# Fitting a nanobody to a transport-associated OB domain

How does a binder cover greasy side chains while also satisfying the charges and backbone groups among them? That was the problem posed by a site made of strands and loops on our target, a transport-associated OB type 2 domain-containing protein. All structures and binding effects here were computed, not measured in a laboratory.

Target sequence: MTMKIPAGDVKPGVLATIFGEQFRLRYITYHNVGSVTLRFQPGDEPLSPFTENDVLTMTVPRTFEVEVDSDGR

Starting nanobody (VHH): QVQLQESGGGLVQAGGSLRLSCAASGSTFSIYSYGWYRQAPGKEREFVAAIDSGGITLYRDSVKGRFTISRDNAKNTVYLQMNSLKPEDTAVYYCAAVLERGGRTYRYWGQGTQVTVSS

Modelled complex:
């Protein structure tokens, strides 16, 4: 089950579906001009403090809706 | 159903450029998001770039700054401009279309076009 959450409200650790692929959110940077930068690791593996494999970075308005797994919190 | 046909692949020297095209037909072009994926020999298919219906773009970090995805709604075509090509970019490149409608996600694939980057 998935739901859409504004990019400004997502939390590290959520499992996102982006263009049909699953990515785990690692880091969020909030910008003063109403945008956020989201950095993801590939796949559905849990976050690891020893992995620096960000493979996807997107900068979007805080209102941009991100599809996330509702069980991934 | 949307049908996708890639073109523009080929052999190019490292540091060179290629422009891939993905022609869409059989449905309304403007309601889809489009993406490019690639698969190198012996590896799993990987995400490269995507563009949604509102023009928001997304890139795999290893290609950001070198590749540019765009869409031309008048020509029903999605492009991937690939600059500063490296041997590790060698792969079959696939166009994909994604539509979210009625709580369901629909995905369609092209047949692929080969890109080979020689050193």

Residues are numbered sequentially along each chain, not by an antibody scheme. In each round, a script edited the best design so far, which I'll call the working design.

## Round 1: Ala50→Asp

The starting nanobody had no reliable placement on the target, so the partners of Ala50, in CDR2, were unknown. Given Ala50→Asp, the model expected diminished binding. The variant could not be placed either, leaving the loss unexplained.

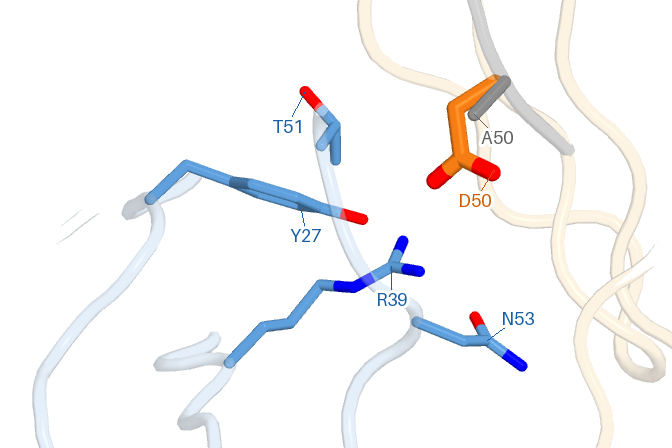
Ala50→Asp, with the old binder overlaid on the new pose, shows the old side chain in gray, the new in orange, and target Tyr27, Arg39, Thr51 and Asn53 in blue. Throughout, dashed lines are the polar contacts of just the one model drawn; the discussion ignores those that don't recur across predictions.

## Round 2: Arg107→Thr

Arg107, in CDR3, likewise had no assignable contacts. Binding was examined for the Arg107→Thr variant, and the prediction was a loss relative to the working design. A positive charge was gone, but no trustworthy pose showed whether that mattered.

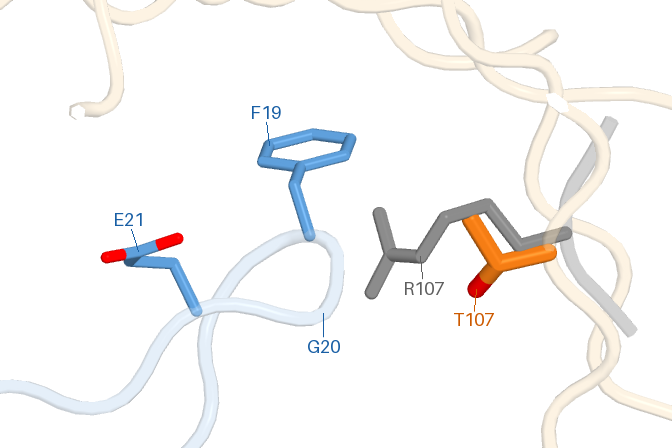
Arg107→Thr is shown with target Phe19, Gly20 and Glu21.

## Round 3: Tyr59→Arg and Val98→Glu

Consider Tyr59→Arg in CDR2 with Val98→Glu in CDR3, both at positions with unknown partners. Together they tended to worsen predicted binding. The placement stayed uncertain, and neither new charge could be blamed alone.

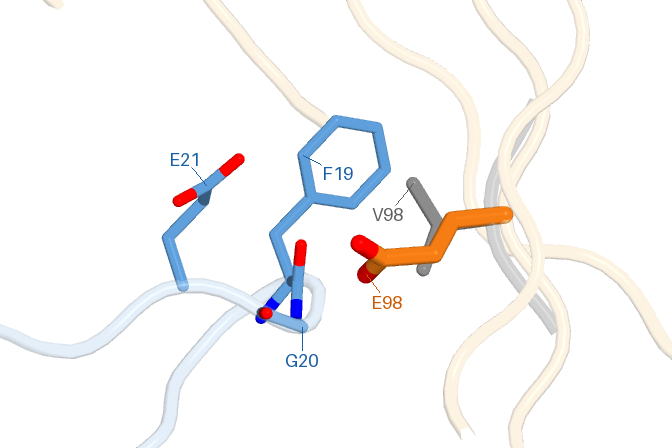
Val98→Glu appears with target Phe19, Gly20 and Glu21, the old binder overlaid on the new pose.

## Round 4: Ala50→Tyr

Here Ala50→Tyr was examined, with the CDR2 alanine's contacts still undefined. Predicted binding was diminished, and no dependable structure explained why. We kept the starting sequence.

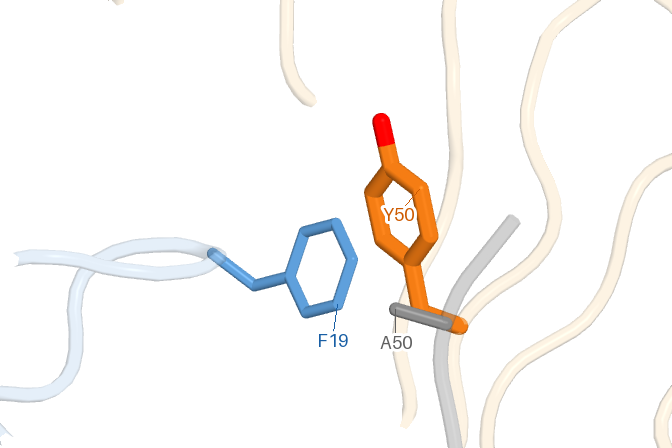
Ala50→Tyr is shown with target Phe19.

## Round 5: Thr105→Ile

Thr105→Ile replaced a polar CDR3 residue whose partners were unknown. It was evaluated for binding, and the computed call was favorable. The complex now had a credible pose, with Ile105 resting against target Gly20. Glycine leaves its backbone accessible, and the larger, nonpolar side chain probably covered it well. This became the working design.

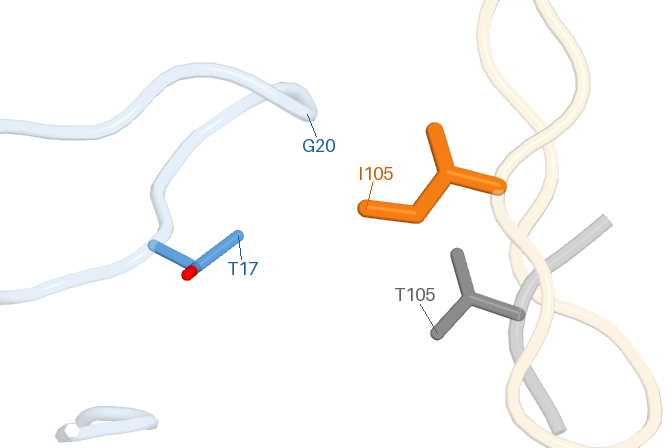
Thr105→Ile is shown with target Thr17 and Gly20.

## Round 6: Leu58→Phe

Leu58, in CDR2, nestled among target Ile18, Phe23, Leu56, Thr57 and Met58. In silico, Leu58→Phe lowered affinity sharply. The model could no longer place the binder with confidence, suggesting that this largely hydrophobic patch could not accommodate a rigid ring.

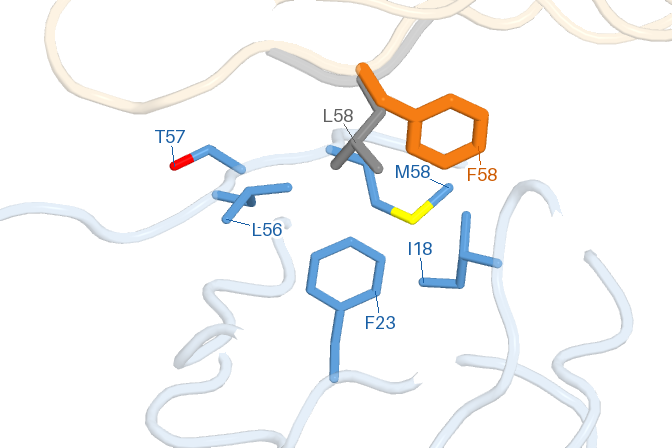
Leu58→Phe is overlaid on the earlier pose, with target Ile18, Phe23, Leu56, Thr57 and Met58.

## Round 7: Tyr34→Phe

Tyr34, in CDR1, only grazed target Phe19. Given Tyr34→Phe, the model expected weaker binding. Phe34 made no persistent contact, and binder Lys64 lost its packing against target Thr57. The hydroxyl may have helped position the binding surface, though the contacts did not establish that.

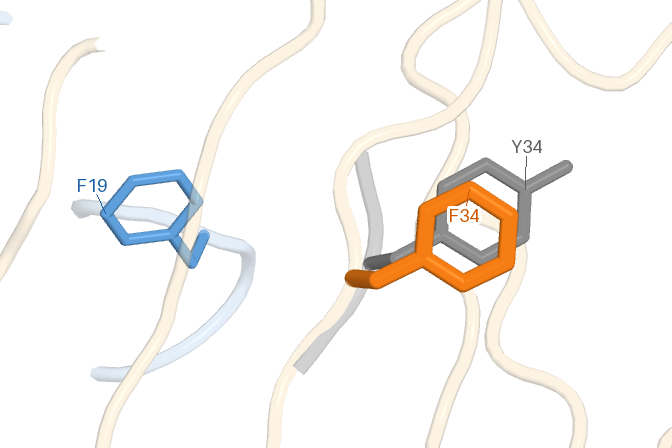
Tyr34→Phe is shown with target Phe19.

## Round 8: Arg107→Tyr

In CDR3, Arg107 hydrogen-bonded to the backbone of target Phe19 and Gly20 and formed a salt bridge with Glu21. For the Arg107→Tyr variant, the predicted result was a large loss of binding. No reliable pose remained. Tyrosine presumably could not replace a group offering both positive charge and several hydrogen-bond donors, a reading that also fit the earlier threonine.

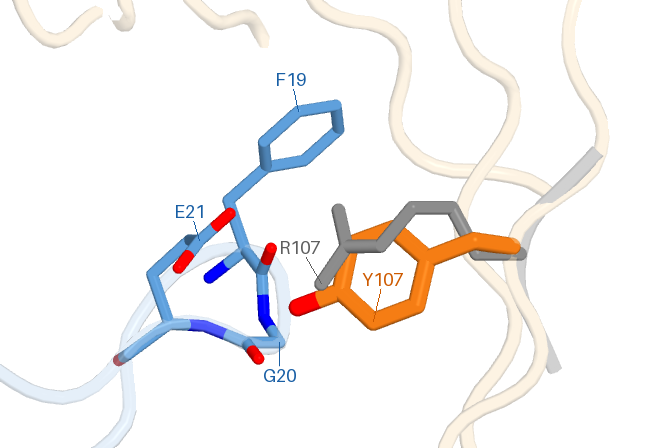
Arg107→Tyr is overlaid on the earlier pose, with target Phe19, Gly20 and Glu21.

## Round 9: Tyr59→Leu

Tyr59, in CDR2, shared a backbone-to-backbone hydrogen bond with target Thr57. Consider Tyr59→Leu, which greatly improved predicted binding. Leucine kept that bond, while binder Lys64 stopped touching Thr57. These contacts did not explain the gain. The edit joined Ile105 in the working design.

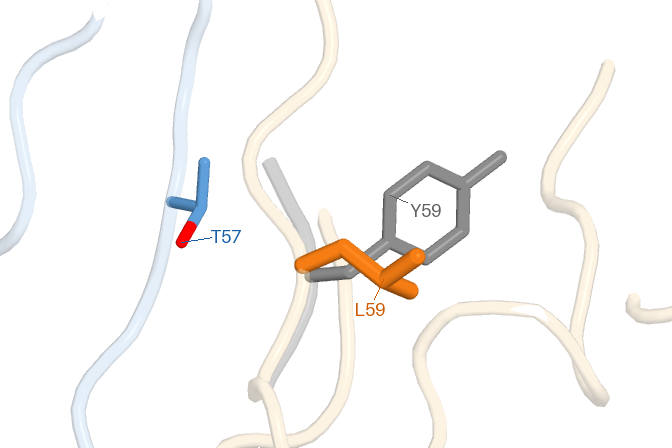
Tyr59→Leu is shown with target Thr57.

## Round 10: Leu58→Ile and Leu59→Tyr

Here Leu58→Ile and Leu59→Tyr were examined together in CDR2. Leu58 had touched target Ile18, Phe23, Phe40, Leu56, Thr57 and Met58, while Leu59 held the backbone bond to Thr57. Predicted binding was greatly diminished, and the placement became uncertain. Isoleucine branches closer to the backbone and may have fitted poorly, but the pair also undid the previous edit, so the effects were inseparable.

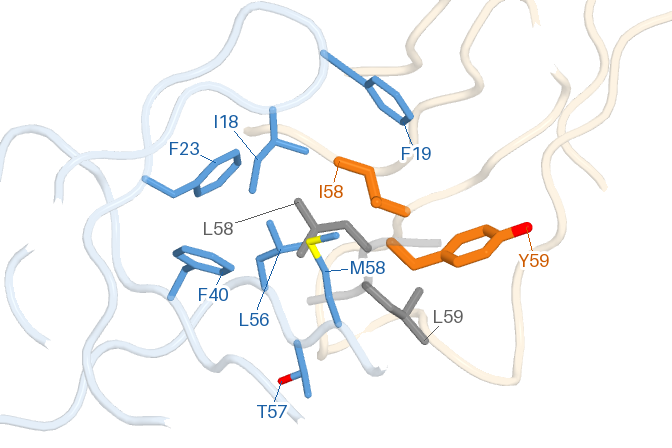
Leu58→Ile and Leu59→Tyr appear with target Ile18, Phe19, Phe23, Phe40, Leu56, Thr57 and Met58.

## Round 11: Tyr106→Ser

Tyr106, in CDR3, had no lasting contact with the target. Tyr106→Ser was evaluated for binding, and the computed call was about neutral. Serine found no partner either, so the ring probably contributed little to the interface. The working design kept tyrosine.

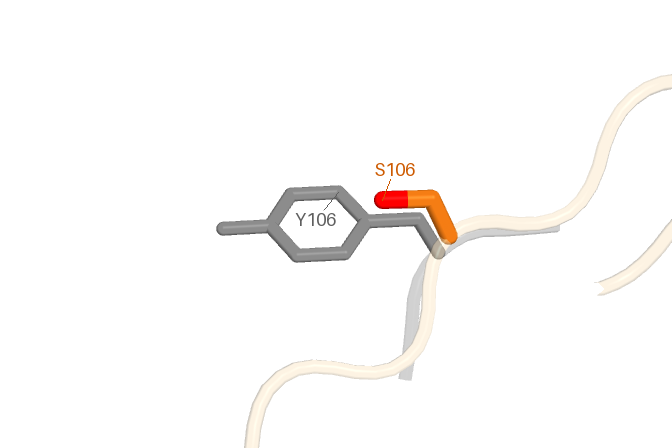
Tyr106→Ser is shown with no target residue near enough to draw.

## Round 12: Val98→Thr

Val98, in CDR3, lay against target Phe19. In silico, Val98→Thr left affinity about unchanged. Threonine merely brushed target Phe19 and Gly20. Meanwhile, Phe19 traded its contacts with binder Tyr37, Phe47 and Ala96 for ones with Asp52 and Leu58, which may have compensated. Valine stayed.

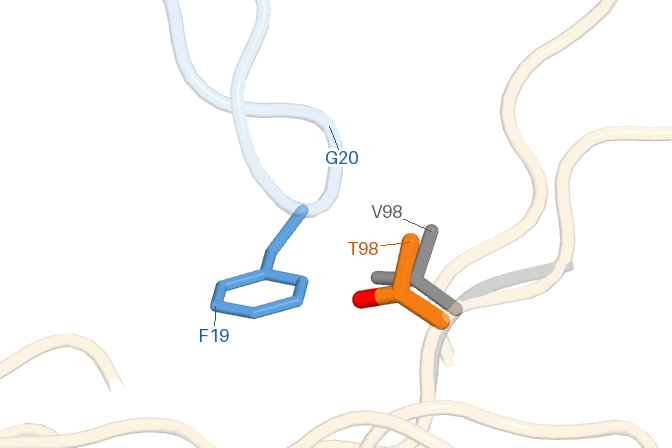
Val98→Thr is shown with target Phe19 and Gly20.

## Round 13: Ser33→Met and Glu100→Tyr

Ser33, in CDR1, touched target Phe19, while Glu100, in CDR3, sat near the like charge of target Glu67. Given Ser33→Met and Glu100→Tyr, the model expected diminished binding. Met33 still touched Phe19, and Tyr100 hydrogen-bonded to the backbone of target Gly20, but binder Asp61 lost its salt bridge with target Arg39. Added bulk may have shifted the binder enough to outweigh any relief from repulsion. Neither edit was tested alone or kept.

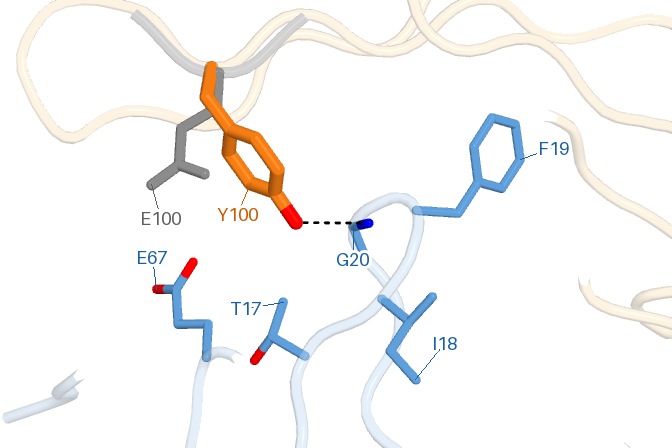
Glu100→Tyr is shown with target Thr17, Ile18, Phe19, Gly20 and Glu67.

## Round 14: Ser53→Gly and Val98→Ile

Ser53, in CDR2, had no consistent target partner, and Val98, in CDR3, contacted target Phe19. Binding was examined for Ser53→Gly with Val98→Ile, and the prediction was a gain over the working design.

Gly53 remained without a partner, while Ile98 kept the Phe19 contact. Binder Asp52 and Leu58 also met Phe19 as Tyr37 and Phe47 left it. Binder Phe47 reached target Glu21, and Leu58 released target Ile18. A larger aliphatic side chain, a more flexible CDR2, or both may have encouraged this repacking. Both edits were carried forward.

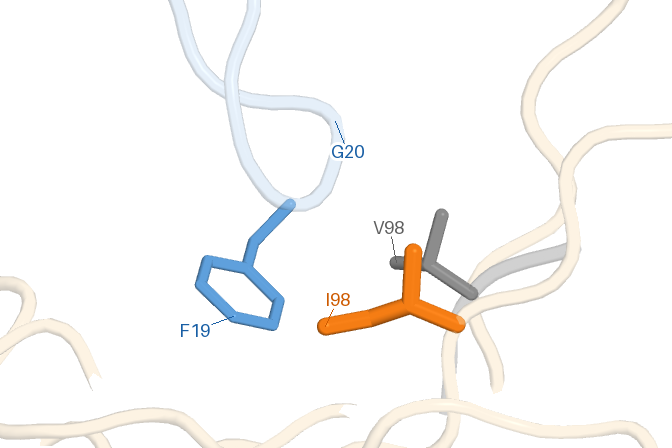
Val98→Ile is shown with target Phe19 and Gly20.

## Round 15: Leu59→Tyr

Leu59 still held CDR2's backbone bond to target Thr57. Consider Leu59→Tyr, which tended to leave predicted binding alone. The bond persisted and binder Lys64 regained Thr57, while binder Phe47 and Arg60 lost their packing against target Glu21 and Leu56, respectively. Leucine's earlier advantage apparently depended on the surrounding sequence. It stayed in the working design.

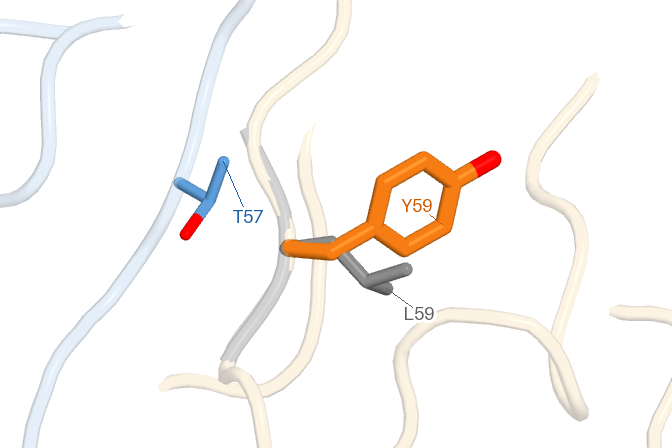
Leu59→Tyr is shown with target Thr57.

## Round 16: Leu58→Tyr

Here Leu58→Tyr was examined, replacing the CDR2 side chain that contacted target Phe19, Phe23, Phe40, Leu56, Thr57 and Met58. Predicted binding was severely diminished, and no convincing pose survived. As with phenylalanine, the ring was probably a poor fit, and burying a hydroxyl could have added to the cost.

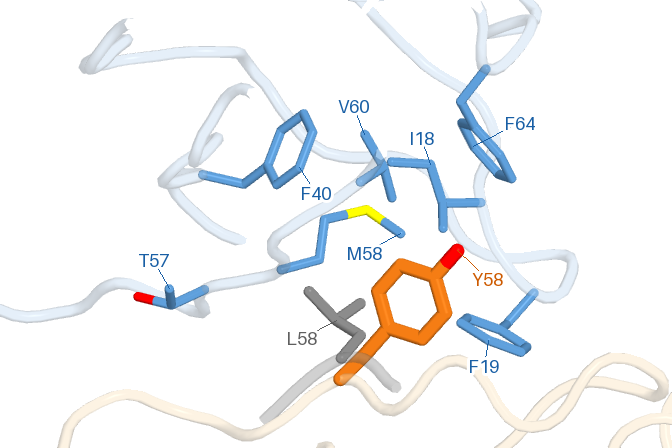
Leu58→Tyr is overlaid on the earlier pose, with target Ile18, Phe19, Phe40, Thr57, Met58, Val60 and Phe64.

## The design with Ser53→Gly, Tyr59→Leu, Val98→Ile and Thr105→Ile

The best design overall carried these four edits. It had a confidently modelled interface and was predicted to bind far better than the start.

Final sequence: QVQLQESGGGLVQAGGSLRLSCAASGSTFSIYSYGWYRQAPGKEREFVAAIDGGGITLLRDSVKGRFTISRDNAKNTVYLQMNSLKPEDTAVYYCAAILERGGRIYRYWGQGTQVTVSS

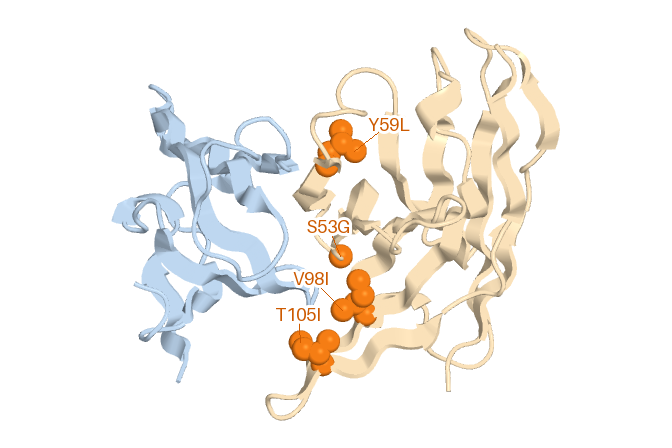
The whole complex shows the target in pale blue, the binder in pale orange, and side chains changed from the start as orange spheres.

So what did this target want? The predictions favored leucine at binder position 58, seated among the target's hydrophobic side chains, and arginine at 107, pairing with target Glu21 and the Gly20 backbone. They favored isoleucine at 105 over Gly20, and isoleucine at 98 against Phe19, although the latter was tested only alongside Gly53. Position 59 bonded through its backbone and ultimately accepted leucine or tyrosine.

Polar contacts, never edited directly, completed the modelled interface. Binder Tyr37 hydrogen-bonded to target Glu21, and binder Arg60 and Asp61 formed salt bridges with target Asp54 and Arg39, respectively.

The predictions argued most strongly against aromatic rings at 58 and tyrosine at 107. They also disfavored threonine at 107, removing the Tyr34 hydroxyl, the Met33 and Tyr100 pair and, in the starting sequence, aspartate or tyrosine at 50 and the Arg59 and Glu98 pair. Overall, they favored well-fitted aliphatic side chains on the greasy surface, with complementary charges around it.